The target is the electron transporter SenC from Methylobacterium.

Target sequence: MGSASSWLRRLGLSLALSAALSGPAAALSAAAGPLVWPAGRGLVDQTGAPVSEARFAGRLRLVYFGYTRCPDLCPTALMTVTQALDDLPPALLSQLVPVMVAADPEHDGPAVLARYLDTFHPAIVAVTGPVATIDGLAAAYAAPIRRHDGTVDHPSDLFLVGPAGDLLGRLPYTVAPEALAAALRAALAR

Starting minibinder sequence: SLRGLIQKYLPVFLKQYRIRKGLAPDAELTDADYDEIKESAVRVFGNPAAFDIADEVIPEYLRENQ

In silico complex, binder last:
């Protein structure tokens, strides 16, 4: 009586790790601490009022690095934010601080930013300040800003930051307004 | 294109303008209001041509949405 010995030695456990999802979430696990906005380093909003971590205590942040001379990408991102914020009830909106961080602070002072923001949702806060402080903040988001020959290379993503200053995630600036609104609602429901 | 972006975002420009001015969502806008909106397009897109393009697009939009 011969038995057909099994053909199958499927012991090569190919744990094919799906590397396709080694995106921002994997980078977030490397960033251990909360994203802290420094006090006393010259960060101001579009009215000239000081800005630090205390401005955001207990609220969700939606952070975008942009500049007023950015021709297409920044208007598109800020319009998407505007449309998503319009979709939020006032009670949820009050738990959120949407922030534009000036990636080109030498040209984007408070008055320039105030006029620029007139077109977008009124809840959006612009933040500007010394170049070194802005660069340090962007680097803490793992999203360095580079400036050369009148061009500013800056992160294009929207950064979602929790009430404790933890980075919850990144969304591409091309995200649909409805998807952004849904992400904000989900973050606020936690 | 700049015209395509202005066409796409004109409803947003109009809504945010009314909110900023404390106007009702359907408030009738004056010629001066539309001039401010056209100047906003110039600032947002960084292109002086946005003024004249918006001047062409606004009447088209209003006819379609009346």
């Amino acid at each position: 009586m011969g038995s057909a010995s099994s053909w199958l030695r499927r012991l090569g456990l190919s744990l094919a790790l799906s590397a396709a999802l080694s995106g921002p979430a994997a980078a977030l696990s490397a960033a251990a601490g909360p994203l802290v906005w420094p006090a006393g380093r010259g960060l101001v909003d579009q009215t000239g009022a000081p800005v630090s971590e205390a401005r955001f205590a207990g609220r969700l942040r939606l952070v975008y690095f942009g500049y007023t001379r950015c021709p297409d990408l920044c208007p598109t991102a800020l319009m998407t934010v505007t449309q998503a914020l319009d979709d939020l009830p006032p009670a949820l909106l009050s738990q959120l601080v949407p922030v534009m961080v000036a990636a080109d602070p030498e040209h984007d002072g408070p008055a320039v930013l105030a006029r620029y923001l007139d077109t977008f949702h009124p809840a959006i806060v612009a933040v500007t300040g010394p170049v070194a402080t802005i660069d340090g903040l962007a680097a803490a988001y793992a999203a360095p800003i580079r400036r050369h020959d009148g061009t500013v290379d800056h992160p294009s993503d929207l950064f979602l930051v929790g009430p404790a200053g933890d980075l919850l995630g990144r969304l591409p600036y091309t995200v649909a307004p409805e998807a952004l609104a849904a992400a904000l609602r989900a973050a606020l429901a936690r | 294109s700049l015209r395509g972006l202005i066409q796409k975002y004109l409803p947003v420009f109009l809504k945010q303008y009314r909110i900023r001015k404390g106007l009702a969502p359907d408030a009738e806008l004056t010629d001066a209001d539309y001039d401010e909106i056209k100047e906003s397009a110039v600032r947002v897109f960084g292109n002086p041509a946005a003024f004249d393009i918006a001047d062409e697009v606004i009447p088209e939009y209003l006819r379609e949405n009346q």

All structures and binding effects here are computed predictions that would need testing in the laboratory.

## Variant 1: F45Y

With F45Y in helix 2, the binder is predicted to bind more tightly than the starting design. Both rings rest against target Pro75, so the contacts do not reveal what the added hydroxyl contributes. The mutation is kept.

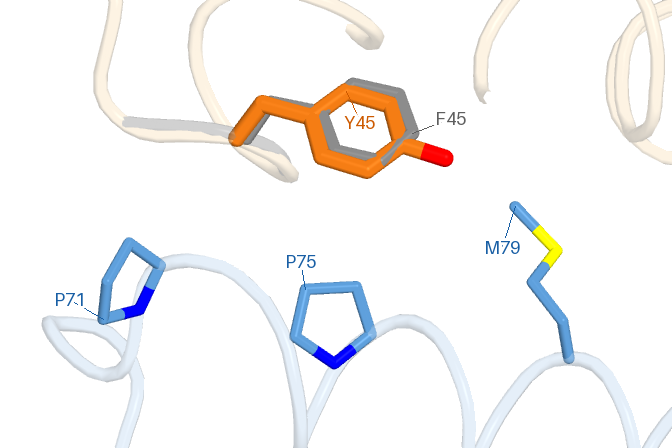
F45Y near target Pro71, Pro75 and Met79, with the old side chain gray, the new one orange and target residues blue. Dashes in these pictures mark polar contacts in a single prediction; some don't hold up in repeat predictions, and the text doesn't count them.

## Variant 2: Q16Y

Q16Y, in helix 1, comes out ahead of the best design so far in the prediction. Like the glutamine, Tyr16 touches target Thr82 and Phe120 and hydrogen-bonds to target Asp86. It leaves target Thr119 but now lies against Asp86, His121 and Pro122, while binder Lys15 stops packing against Asp86. The ring probably helps by covering more surface without sacrificing the hydrogen bond. Q16Y carries forward.

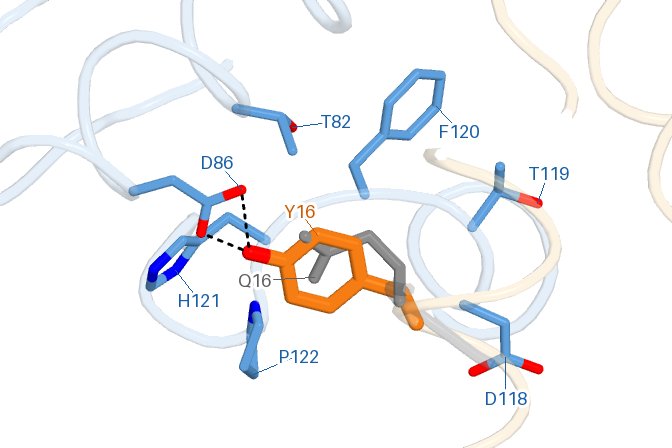
Q16Y with target Thr82, Asp86, Phe120, His121 and Pro122.

## Variant 3: V12A

V12A is expected to reduce affinity sharply and is discarded. Val12, in binder helix 1, sits against target Met79, and with alanine the binder cannot be placed reliably. Removing two methyl groups may leave a gap in an important hydrophobic contact.

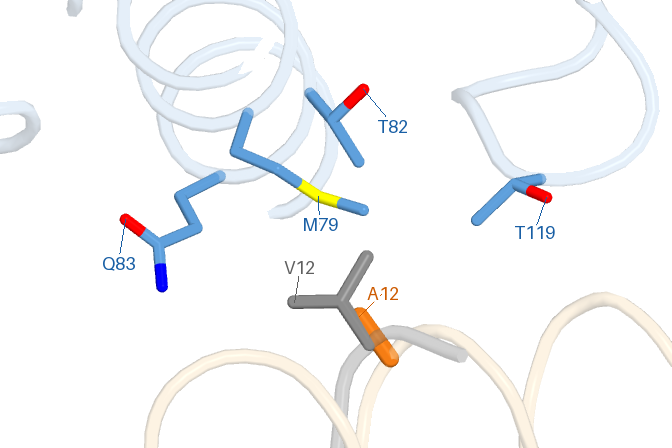
V12A beside target Met79, Thr82, Gln83 and Thr119.

## Variant 4: Y45W

The Y45W variant is inferior by the score, so the binder keeps Tyr45. Tryptophan still meets target Pro75. Its larger ring may fit less well, although the contacts show no clear cause.

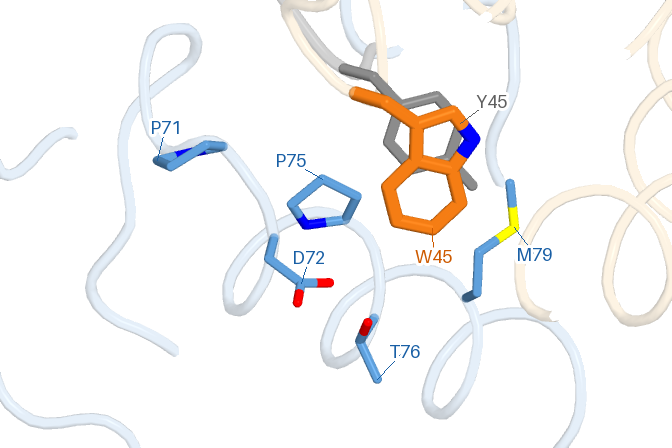
Y45W near target Pro71, Pro75 and Met79.

## Variant 5: V44Y

V44Y falls far behind in the prediction and is dropped. From helix 2, binder Val44 nestles among target Pro75, Thr119 and Phe120. The tyrosine variant yields no dependable binding arrangement, which suggests that this site cannot accommodate a long aromatic side chain.

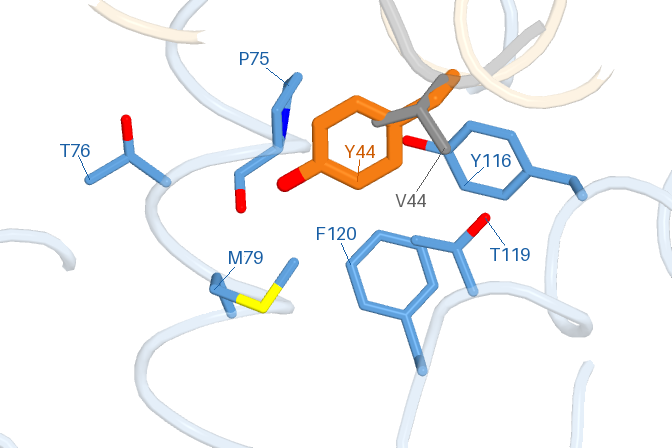
V44Y among target Pro75, Tyr116, Thr119 and Phe120.

## Variant 6: F13I and Y16F

Together, F13I and Y16F are predicted to make binding much weaker, and neither is kept. In binder helix 1, Ile13 retains the phenylalanine's contacts with target Met79 and Thr119, though with a smaller, branched shape. Binder Phe16 loses the hydrogen bond to target Asp86 and the contact with target Phe120. Either mutation, or both, could be responsible.

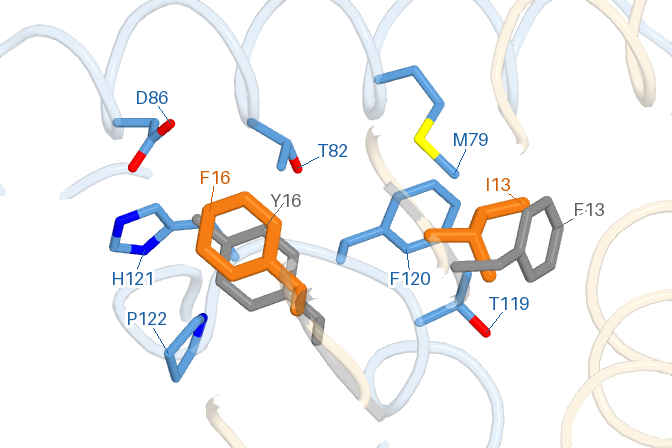
F13I and Y16F with target Met79, Asp86, Thr119 and Phe120.

## Variant 7: R43I

R43I, in helix 2, is expected to enhance affinity and joins the design. Binder Arg43 holds a positive charge close to target Arg115, whereas Ile43 packs against that arginine and target Tyr116. The gain plausibly comes from exchanging charge repulsion for nonpolar contact.

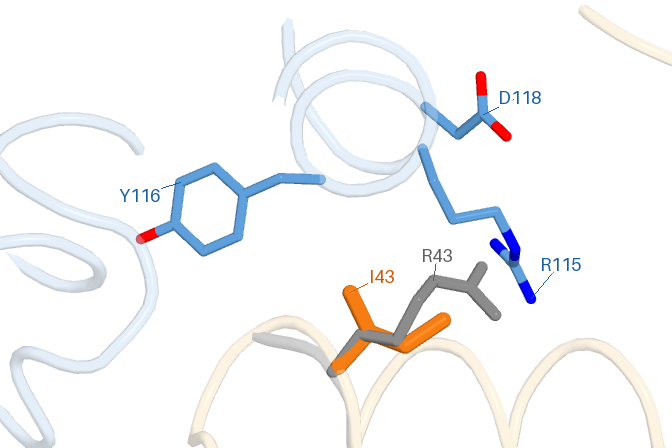
R43I beside target Arg115, Tyr116 and Asp118.

## Variant 8: V12A and F13V

Combining V12A with F13V gives a far inferior design by the score, and the pair is rejected. Binder Val12 and Phe13 both cover target Met79, with Phe13 also reaching target Thr119. Once both shrink, the binder's placement becomes uncertain. V12A alone has a similar effect, so this says little about F13V.

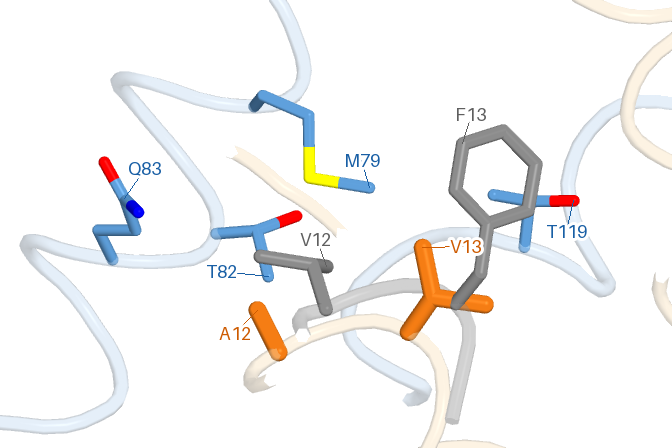
V12A and F13V near target Met79, Thr82, Gln83 and Thr119.

## Variant 9: L5A

L5A leaves predicted binding essentially unchanged and is not adopted. Leu5, in binder helix 1, only grazes target Asp72 and Thr76, and alanine makes no consistent contact. The position appears peripheral.

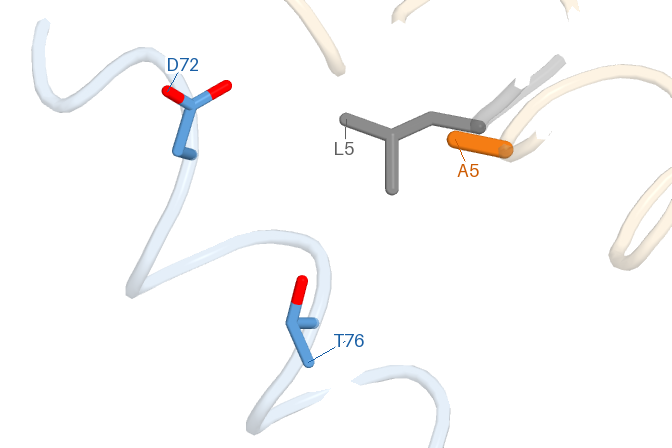
L5A with target Asp72 and Thr76.

## Variant 10: Y9N and G46D

The variant carrying Y9N and G46D is predicted to bind more weakly and is set aside. In binder helix 1, Asn9 still touches target Met79, but a small polar amide probably suits methionine less well than an aromatic ring does. In a binder loop, Asp46 reaches target Arg69 and Pro71, where glycine has no lasting contact. Binder Tyr16 also regains target Phe120, a contact that comes and goes between models. This variant cannot separate the effects of the two mutations.

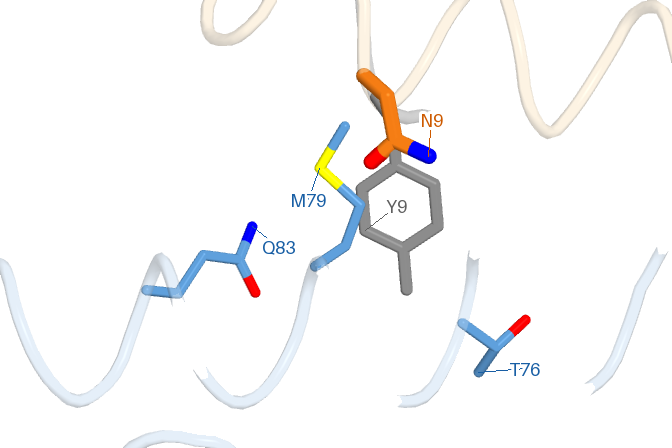
Y9N beside target Thr76, Met79 and Gln83.

## Variant 11: Y9Q

On its own, Y9Q comes out far behind the best design so far in the prediction, so binder Tyr9 stays. Glutamine remains in contact with target Met79, but proximity seems insufficient. The broad tyrosine ring is likely a better partner for methionine's sulfur and hydrocarbon chain.

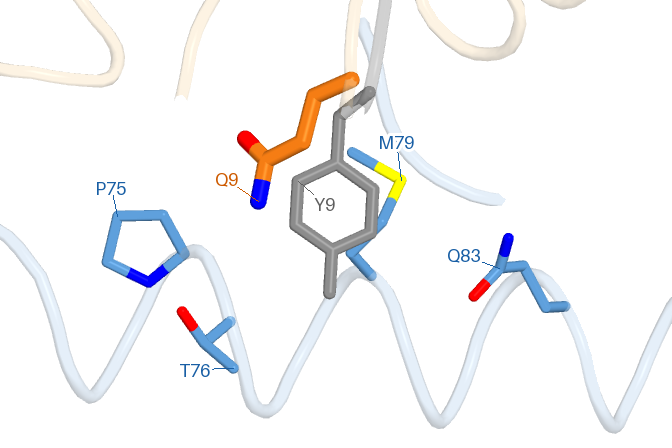
Y9Q near target Pro75, Thr76, Met79 and Gln83.

## Variant 12: K15R and Y16F

Pairing K15R with Y16F ties with the best design so far in the prediction, and neither carries forward. In helix 1, binder Arg15 preserves the lysine's salt bridge to target Asp86 and adds packing there, while binder Val12 picks up target Gln83. Binder Phe16 keeps the ring contacts but cannot hydrogen-bond to Asp86.

Either the hydroxyl is dispensable or arginine compensates for its loss. This casts suspicion on F13I in variant 6, without isolating it.

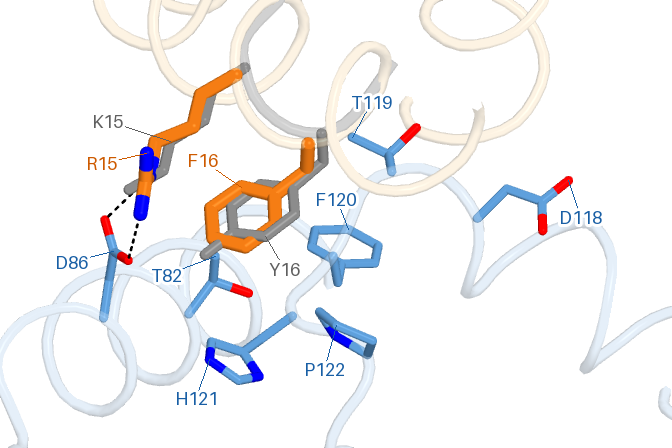
K15R and Y16F with target Thr82, Asp86, His121 and Pro122.

## Variant 13: Y9N and A41V

Lower affinity is expected from Y9N with A41V, and both are discarded. Binder Asn9 again touches target Met79, while neither alanine nor valine at position 41 in helix 2 consistently meets the target. Loss of the Tyr9 ring is the likelier cause, given the other variants at that position, though an indirect effect of A41V remains possible.

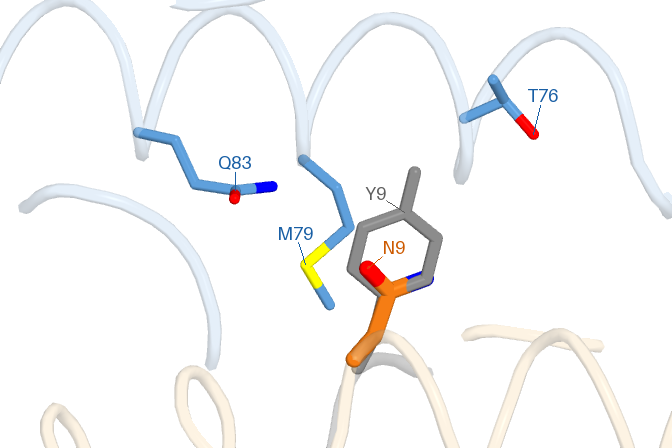
Y9N with target Thr76, Met79 and Gln83.

## Variant 14: V12K

The V12K variant is predicted to bind much more weakly, so valine remains. Binder Lys12 touches target Met79 and Gln83 and forms a salt bridge with target Asp86, while binder Tyr16 loses its packing on Asp86. The new charge pair apparently cannot make up for a compact hydrophobic fit. Together with V12A, this suggests that both size and nonpolar character matter here.

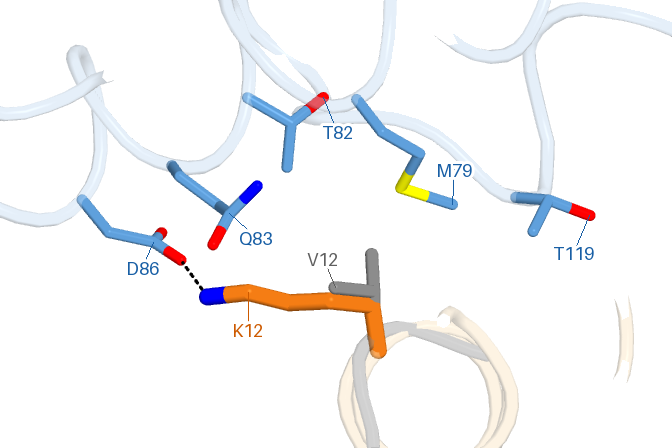
V12K among target Met79, Gln83 and Asp86.

## Variant 15: Y34K and G46D

Y34K combined with G46D is superior by the score, and both are kept. Position 34, in binder helix 2, makes no stable target contact as tyrosine or lysine. Unlike glycine, binder Asp46 lies against target Arg69, where opposite charges may help, although no salt bridge is modelled.

Elsewhere, binder Tyr16 recovers target Phe120, and binder Arg20 gains a salt bridge with target Asp118 while approaching the like charge of target Arg115. Neither mutation can take sole credit, since neither is tested alone and G46D also appears in variant 10, which is predicted to bind more weakly.

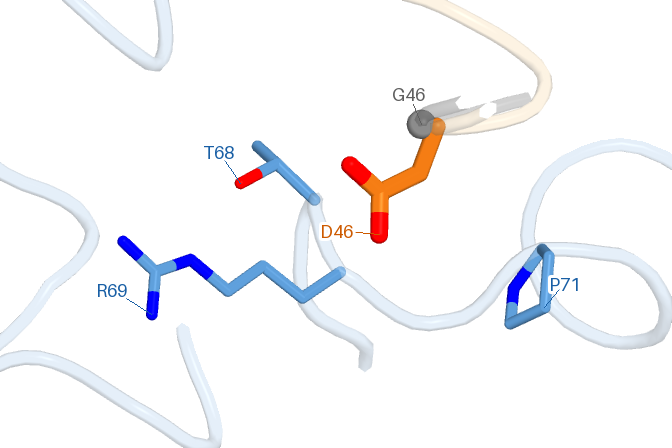
G46D beside target Thr68, Arg69 and Pro71.

## Variant 16: R20G

R20G comes out behind in the prediction and is not retained. Arg20, in binder helix 1, rests against target Asp118, pairs with its charge and hydrogen-bonds to its backbone. Glycine loses all of this and may also loosen the helix. These costs seem to outweigh any relief of repulsion from target Arg115.

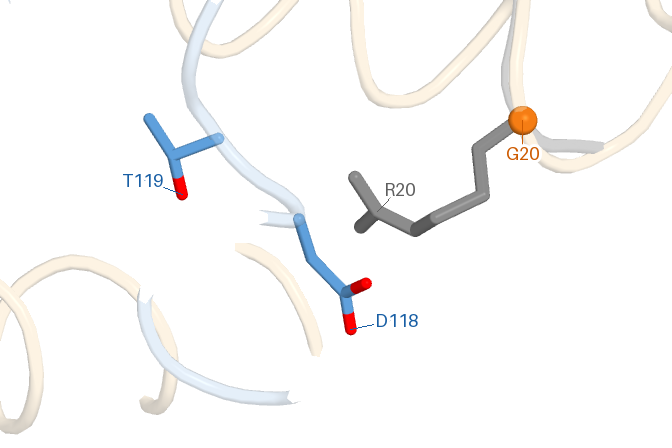
R20G near target Asp118 and Thr119.

## Variant 17: Y16Q and S40Q

A large drop in affinity is expected from Y16Q with S40Q, and the pair is rejected. Binder Gln16 touches target Thr119 and Phe120, giving up Thr82, Asp86, His121 and Pro122. In binder helix 2, Ser40 hydrogen-bonds to target Arg115, whereas Gln40 bonds to target Thr76.

Binder Arg20 also loses its salt bridge to target Asp118, and both it and binder Ile43 draw away from target Arg115. Such scattered changes suggest that the whole binder shifts. The result agrees with variant 2 in favoring a ring at position 16, but S40Q may share the blame.

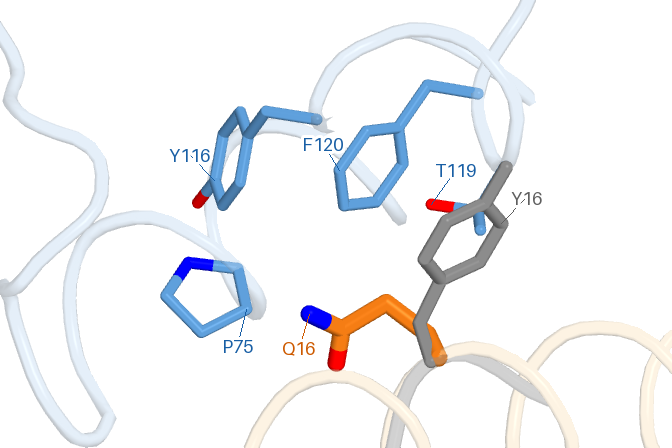
Y16Q with target Pro75, Tyr116, Thr119 and Phe120, with the old binder overlaid on the new pose.

## The resulting design

The best design overall is variant 15, which carries Q16Y, Y34K, R43I, F45Y and G46D. It is predicted to bind much more tightly than the starting design, and its interface is modelled with confidence.

Final sequence: SLRGLIQKYLPVFLKYYRIRKGLAPDAELTDADKDEIKESAVIVYDNPAAFDIADEVIPEYLRENQ

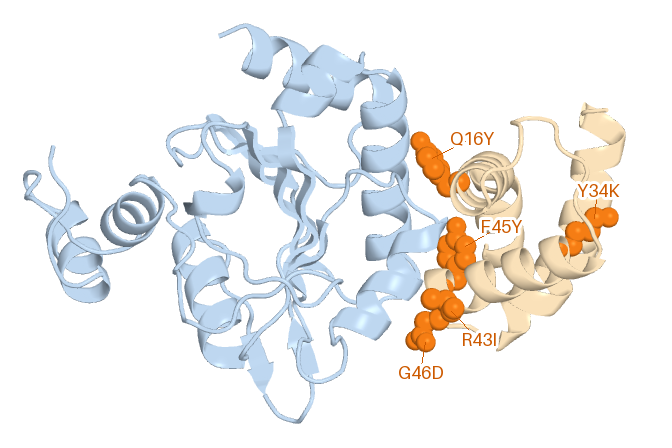
The final complex, with the target pale blue, the binder pale orange and side chains that differ from the start as orange spheres.

## What SenC wants from a binder

The predictions favor hydrophobic cover for target Met79, supplied by an aromatic ring at binder position 9, a compact valine at 12 and, on less direct evidence, phenylalanine at 13. They also favor a ring at binder position 16 against target Thr82, Asp86, His121 and Pro122. Tyrosine serves well there, and phenylalanine is tolerated alongside binder Arg15. In binder helix 2, the preferred residues are nonpolar Ile43 against target Arg115 and Tyr116, small Val44 among target Pro75, Thr119 and Phe120, and Tyr45 on Pro75.

Around this core, the best model matches opposite charges: binder Lys15 with target Asp86, binder Arg20 with target Asp118, and binder Asp46 near target Arg69. Of these, only Arg20 is supported by a single-mutation variant.

On the binder, the predictions argue against polar amides at 9, alanine or lysine at 12, glutamine at 16, glycine at 20, a positive charge at 43, a bulky ring at 44 and tryptophan at 45.